# Notebook: reworking a nanobody against bacterial thioredoxin

The target was thioredoxin from bacteria, a small protein that reduces disulfide bonds in other proteins. The binder was a nanobody, a single antibody domain that meets its target mainly through three loops, CDR1 to CDR3. Every structure and every change in affinity described here was computed by a prediction model; none was measured at the bench.

Target, thioredoxin: MEVNESNFKEFTGEKDRLVVLDFWAEWCGPCRMLAPVLEEIGTEYPEVAFGKVNVDEEAGLAQMFGIVSIPTLVFMKNGKIIKKSVGYLDADGLRAVLDGLI

Starting binder, nanobody: EVQLQASGGGLVQPGGSLRLSCAASGITVSKYYMSWYRQAPGKQREVVATILKLGTTLYQDSVEGRFTISRDMAKNTVYLQMNSLKPEDTAVYFCNALGSGRGRGRYWGQGTQVTVSS

Backbone model:
């Protein structure tokens, strides 16, 4: 789901739900490789909310989350960051991270 | 010419309050991501609070509930209300404007010192 200023607080504000934000850009090759991984994993973890934030369109959100390189996955619960994962992550790696957080 | 004039710093006791102001010219504050950063001695500059273009406010965890960012469109000014100040809030505070798209950049105000000491 595309996340922007208009829907950010609603998307990330659900109590006790794990939220994963994918910070990406069109020019980022590894970001494009991560997209199908997130789609596949999203079907396996329906209780987890997956959103994507385009850093070229949402520079304010990227700045506030301290995003210095992309792709970066930010894992949140109850409005707080609980983990950041910088760089490409394959499906097995993402499953391992999510299993440790749910 | 873009100018960000930060003011309102000072010396205050723990538990006290200060209000920082950032008067902008050359830009309209509602068209920029307006932020307050701070830099403590020996540390990297860090974002403390941001007000996004539509007015959404975001805060660093350590200040949420104590600090409030706001803006006054008529005065083209951004504020940081700092309550329940702690010694760890001691830093130079900077106002920042960040644009997106072609021809827009990042602008910084001069720092204003905030010192929280008994």

Numbers run sequentially along each chain, not by an antibody scheme.

The site combined a helix running from the target's A59 to M64 with the nearby residues E5, F8 and K9. In the starting model, the binder's CDR2 lay along E5, with L52 also reaching G60 and L61, and L58 resting on F8 and M64. In CDR1, Y33 covered A59 and G60, and S35 hydrogen-bonded to Q63. In CDR3, L98 touched A59 and Q63, while R106 hydrogen-bonded to Q63. Each round below was compared with the running best.

## Round 1: L52V and G55N

Carrying L52V and G55N together, the binder was predicted to bind the target less readily, so the start remained the running best. Both positions are in CDR2. L52 had packed against the target's E5, G60 and L61, and the backbone of G55 had hydrogen-bonded to E5. The variant's pose was too uncertain to show what replaced those contacts. Valine's smaller side chain may have filled the L52 spot less well, but the two mutations were not separated.

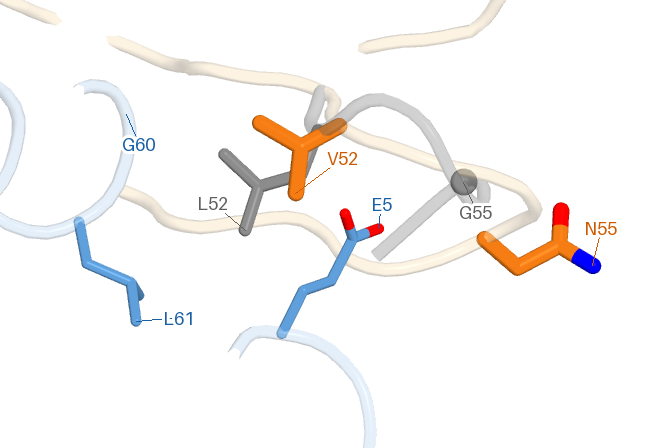
L52V and G55N laid onto the earlier design's pose, with old side chains in gray, new ones in orange and the target's E5, G60 and L61 in blue. The close-ups each come from a single predicted structure, whose polar contacts are dashed; some don't hold up in repeat predictions, and the text doesn't count them.

## Round 2: G55S, T56I and R106S

Per the model, G55S, T56I and R106S together probably lowered affinity for the target, and none was kept. T56 in CDR2 had hydrogen-bonded to the target's E5 through both backbone and side chain, and R106 in CDR3 had hydrogen-bonded to Q63. The new pose could not be trusted in detail. Isoleucine cannot make a side-chain hydrogen bond, which may have cost something beside E5, though the blame could not be divided.

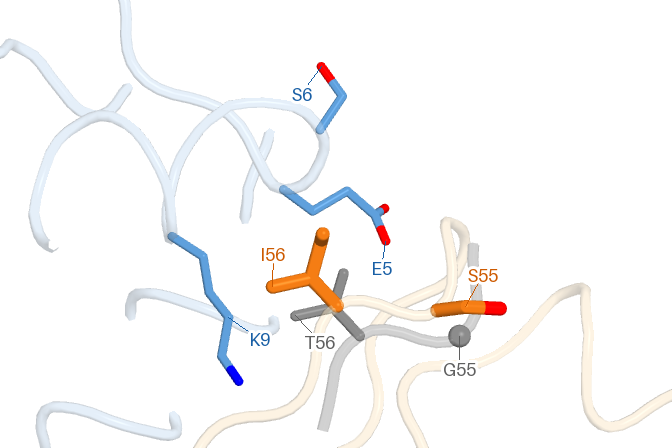
T56I and G55S near the target's E5, S6 and K9.

## Round 3: T50I and R104E

In silico, the affinity of the T50I, R104E variant improved over the running best, and both mutations were carried forward. T50, in CDR2, had only grazed the target's Q63 and M64; I50 packed against G60 and M64. R104E, in CDR3, had no steady target contact before or after. Hydrogen bonds from Y33 to the backbone of E57 and from R106 to Q63 disappeared. The greasier I50 may have helped through its added packing, but R104E arrived with it.

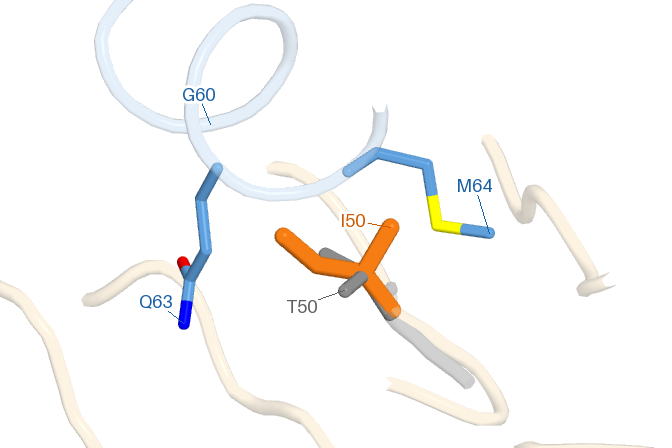
T50I near the target's G60, Q63 and M64.

## Round 4: G105E

Variant G105E, predicted target affinity versus the running best: similar. It was not carried forward. Neither G105 nor E105, in CDR3, made steady contact with the target, which probably explains why adding a negative charge there mattered so little.

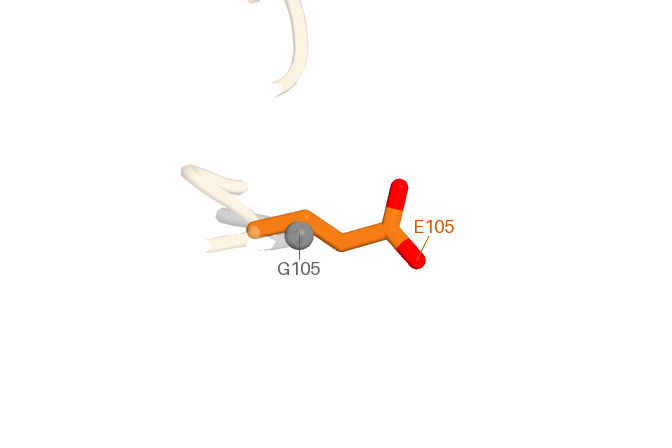
G105E in CDR3, with no target residue close enough to be drawn.

## Round 5: I50T, K53L and G101F

With I50T, K53L and G101F, the binder was predicted to bind the target more readily, and this became the running best. I50T restored the original threonine and gave up the packing on G60. In CDR2, L53 kept the backbone hydrogen bond to E5 that K53 had made. In CDR3, F101 showed no steady contact yet, where G101 had grazed A59. R106 regained its hydrogen bond to Q63 while N96 lost one. These contacts did not explain the gain, nor which mutation drove it.

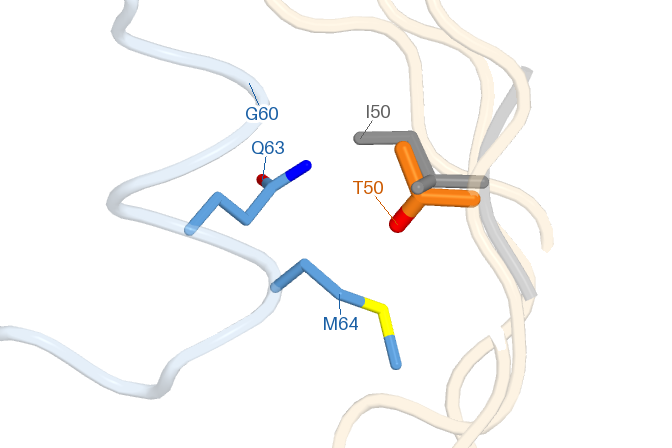
I50T near the target's G60, Q63 and M64.

## Round 6: Y33T, T57Q and N96T

Per the model, Y33T, T57Q and N96T together probably lowered affinity for the target, and the running best stood. T33 in CDR1 still packed on G60 but no longer on A59, plausibly because threonine is much smaller than tyrosine. Q57 kept the backbone hydrogen bond to K9, and T96, like N96, only grazed Q63. The framework residue Y37 lost its hydrogen bond to Q63. F101 now packed on W27, V55 and A62, yet the combination still fell short.

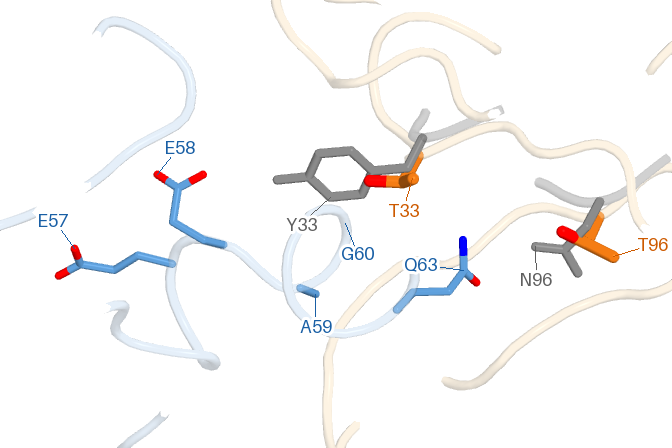
Y33T and N96T near the target's E57, E58, A59, G60 and Q63.

## Round 7: G55N, N96H and R102Y

In silico, the affinity of the G55N, N96H, R102Y variant declined sharply relative to the running best, and all three mutations were dropped. N55 kept its backbone hydrogen bond to E5, and H96 gained one to Q63. R102 in CDR3 had formed a salt bridge with the target's D56, whereas Y102 made no steady contact. R106 also lost its bond to Q63. Losing a positive charge opposite an acidic residue is a plausible cause, though not an isolated one.

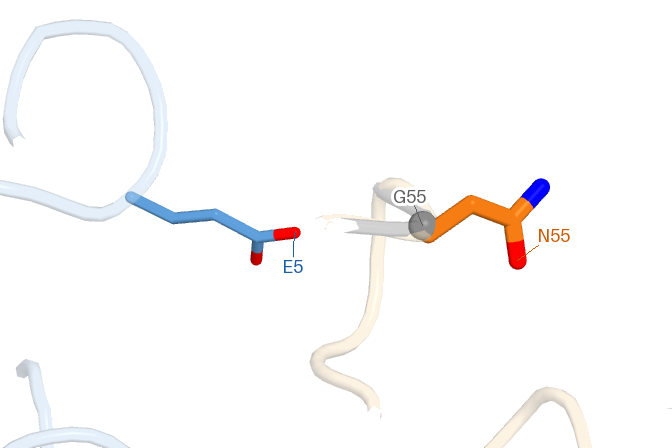
G55N near the target's E5.

## Round 8: G55P

Variant G55P, predicted target affinity versus the running best: similar. The glycine stayed. P55 only brushed E5 and lost the backbone hydrogen bond, while the neighbouring L54 gained packing on S6. That new contact may have offset the loss.

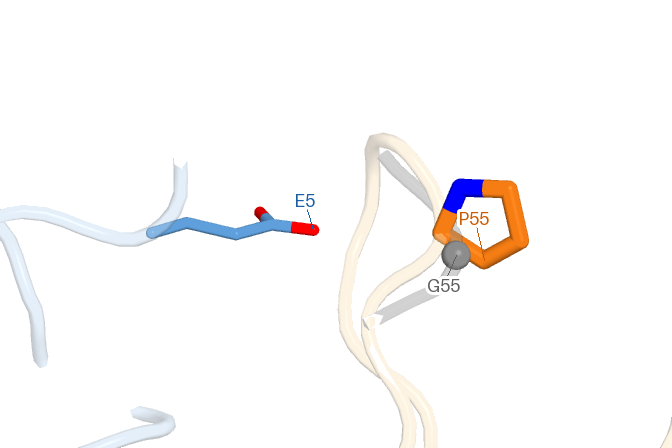
G55P near the target's E5.

## Round 9: G55T, T56R and T57E

Carrying G55T, T56R and T57E, the binder was predicted to bind the target far less readily, and the running best was unchanged. The three CDR2 residues had supplied hydrogen bonds to E5 and K9. No reliable pose emerged, so their fate is unknown. Swapping a small threonine for a long, charged arginine at 56 may have disturbed this close contact, but the other two changes could have contributed.

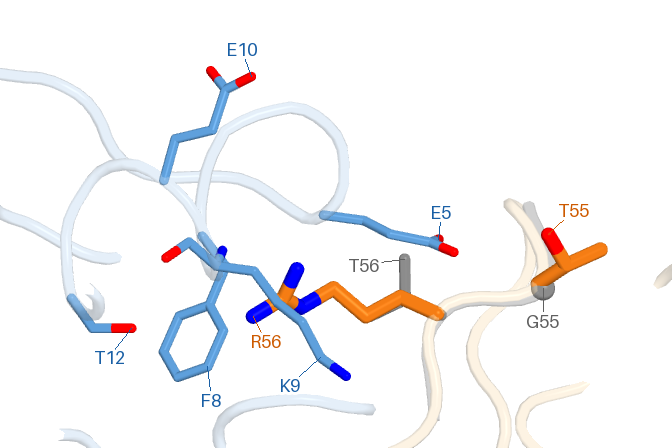
T56R and G55T laid onto the earlier design's pose, near the target's E5, F8, K9, E10 and T12.

## Round 10: Y33T, S35A and L52Y

Per the model, Y33T, S35A and L52Y together probably lowered affinity for the target by a large margin, and none was kept. Y33 had packed on A59 and G60, S35 had hydrogen-bonded to Q63, and L52 had packed on E5, G60 and L61. The variant's own contacts could not be read with confidence. Alanine has no side-chain group to replace the serine's hydrogen bond, one likely cost among three changes.

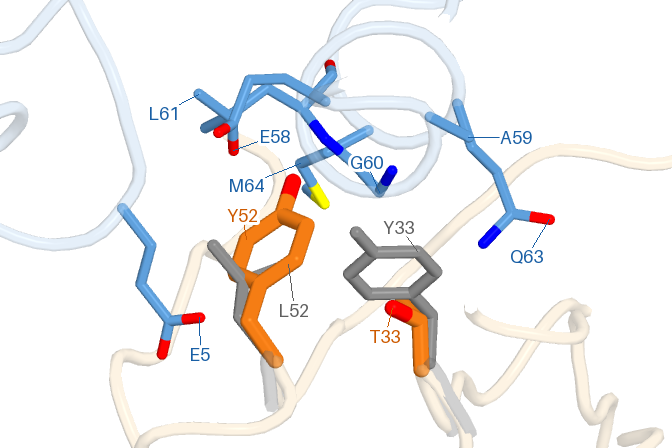
L52Y and Y33T laid onto the earlier design's pose, near the target's E5, E58, A59, G60, L61, Q63 and M64.

## Round 11: Y33Q

In silico, the Y33Q variant's affinity declined greatly relative to the running best, and Y33 stayed. This single change tested the CDR1 tyrosine that packed on A59 and G60. The new pose was uncertain, but glutamine is polar and lacks an aromatic ring, so it probably covered that small patch poorly.

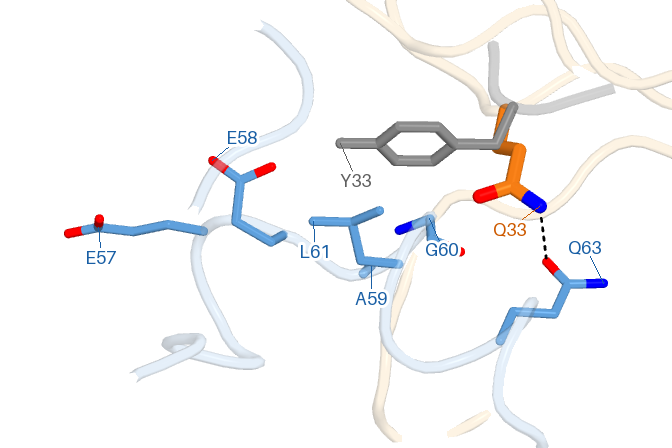
Y33Q near the target's E57, E58, A59, G60, L61 and Q63.

## Round 12: G99R

Variant G99R, predicted target affinity versus the running best: higher. The mutation was carried forward. R99, in CDR3, merely skimmed A59, so its direct contact explained little. Elsewhere, N96 gained a hydrogen bond to Q63 and F101 packed on W27 and V55, while T56 lost packing on K9 and R106 lost its bond to Q63. A positive charge may suit the acidic stretch D56 to E58, although no salt bridge from R99 appeared.

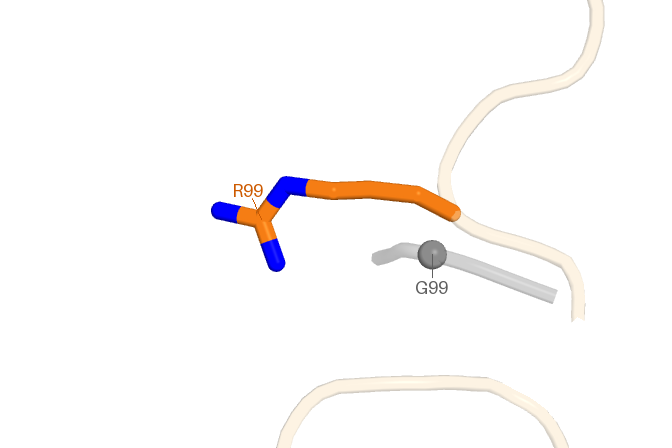
G99R in CDR3, with no target residue close enough to be drawn.

## Round 13: L54M and L58A

With L54M and L58A, the binder was predicted to bind the target less readily, and both leucines stayed. M54 kept its contacts with E5, and A58 still touched F8 and M64. T56 gained packing on F8, but N96 lost its hydrogen bond to Q63. Alanine's smaller side chain probably offered less greasy surface at 58, though L54M was not tested apart from it.

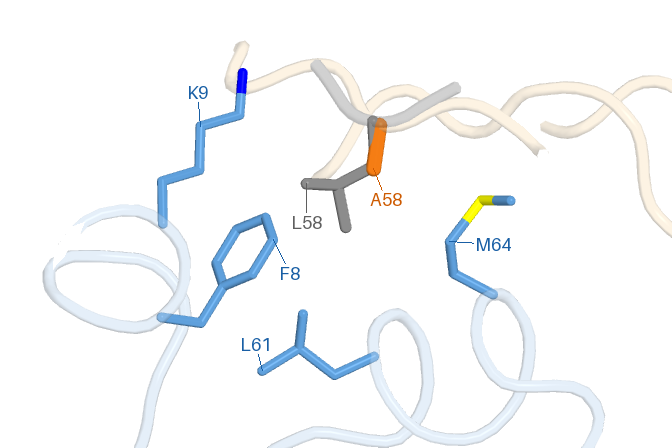
L58A near the target's F8, K9, L61 and M64.

## Round 14: L52I

Per the model, L52I probably lowered affinity for the target by a large margin, so L52 remained. I52 still packed on E5, G60 and L61, but G55 and T56 lost backbone hydrogen bonds to E5, and L98 lost packing on A59. R106 gained a bond to Q63. Leucine and isoleucine are equally large and greasy, so side-chain shape probably mattered here.

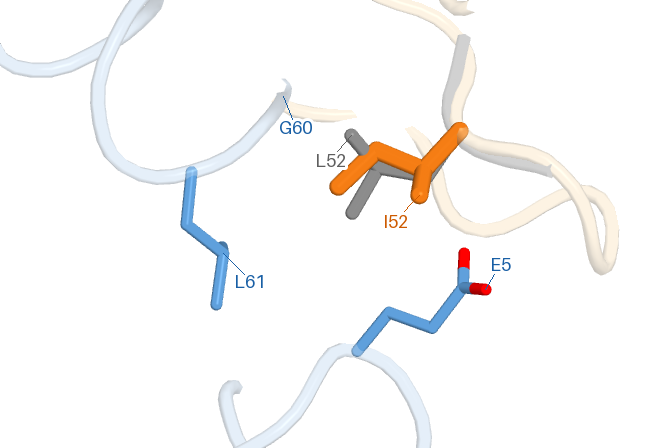
L52I near the target's E5, G60 and L61.

## Round 15: S35N

In silico, the S35N variant's affinity declined relative to the running best, and S35 was retained. The hydrogen bond to Q63 gave way to a marginal touch, despite new packing by T50 on M64 and T56 on K9. Asparagine is polar too, so its larger size may have been the problem.

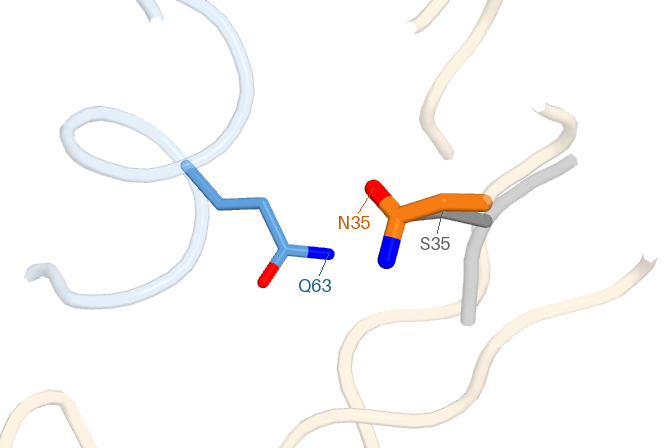
S35N near the target's Q63.

## Round 16: L58I, L98F and F101L

Variant L58I, L98F, F101L, predicted target affinity versus the running best: much lower. The running best held. L58 had packed on F8 and M64, L98 on A59 and Q63, and F101 on W27, V55, A62 and I67. No dependable pose showed what remained. Leucine lacks the aromatic ring that F101 had set against W27, a possible loss that the other two changes obscure.

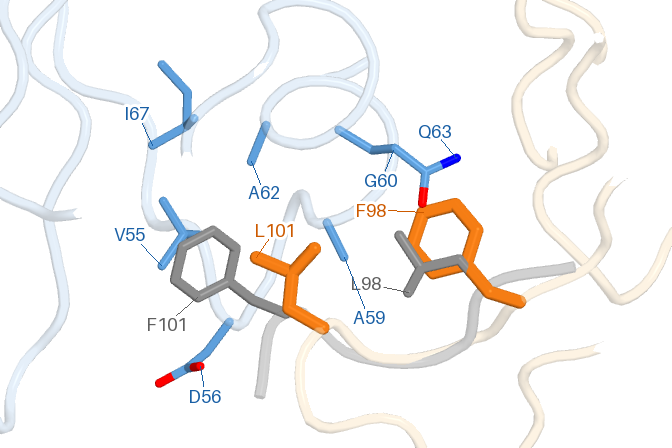
F101L and L98F near the target's V55, D56, A59, G60, A62, Q63 and I67.

## Round 17: T57N and R102Y

Carrying T57N and R102Y, the binder was predicted to bind the target less readily, and neither mutation was adopted. N57 preserved the backbone hydrogen bond to K9, and Y102 still packed on W27 as R102 had. F101 gained packing on A59 but lost it on W27, while T56 gained packing on K9. Removing R102's positive charge near an acidic stretch may again have hurt, but T57N came with it.

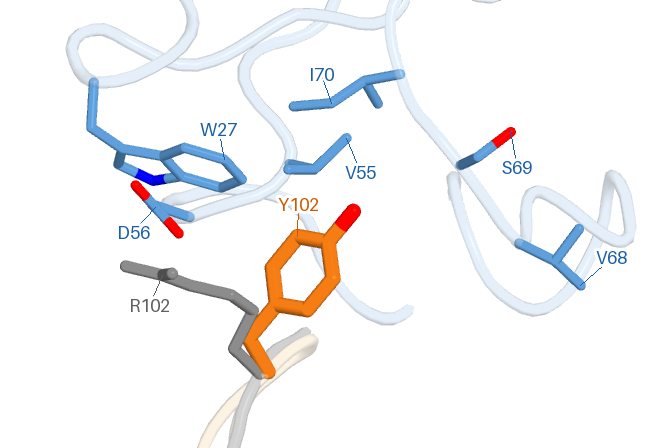
R102Y near the target's W27, V55, D56, V68, S69 and I70.

## The overall best: K53L, G99R, G101F and R104E

The overall best was the design from round 12. It was predicted to bind far better than the start, with a confidently modelled interface.

Final binder, nanobody: EVQLQASGGGLVQPGGSLRLSCAASGITVSKYYMSWYRQAPGKQREVVATILLLGTTLYQDSVEGRFTISRDMAKNTVYLQMNSLKPEDTAVYFCNALRSFRGEGRYWGQGTQVTVSS

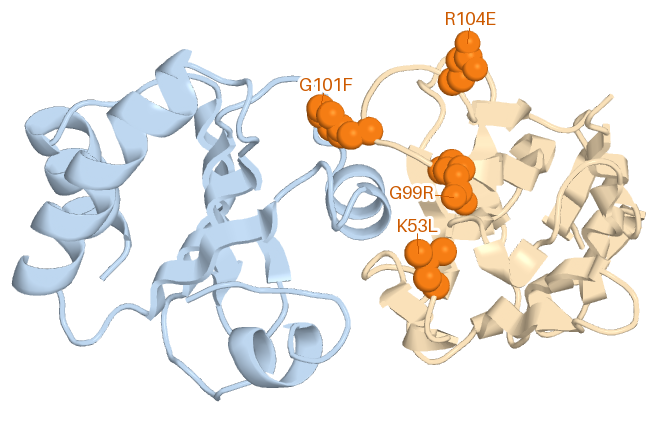
The whole final complex, with the target in pale blue, the binder in pale orange and the side chains that differ from the start as orange spheres.

## What this target wants from a binder

The predictions favor an aromatic residue at 33 over the target's A59 and G60: Y33Q alone was heavily penalized, and both combinations containing Y33T also lost. They favor leucine at 52 against E5, G60 and L61. L52I failed alone, and valine and tyrosine failed in company. A small hydroxyl side chain at 35 suits Q63; S35N lost by itself, and S35A lost within a group.

In CDR3, phenylalanine at 101 can cover the greasy patch of W27, V55, A62 and I67, although G101F was never tested alone. G99R was favored on its own, and R102 is worth keeping near D56 and W27, since both combinations with R102Y lost. Positive charge facing this acidic stretch is a reasonable, unproven theme.

Along E5 and K9, the predictions favor keeping T56 and T57, though their replacements were always tested in groups. Leucine at 58 deserves the same caution. Position 55 tolerated proline, so its backbone hydrogen bond seems dispensable, while G105E changed little. K53L and R104E belong to the best design, but their separate contributions remain unknown.

The main things to avoid are a polar replacement for Y33, a reshaped side chain at 52 and a bulkier one at 35. Keeping a contact was no guarantee: L52I touched the same target residues and still fell far behind.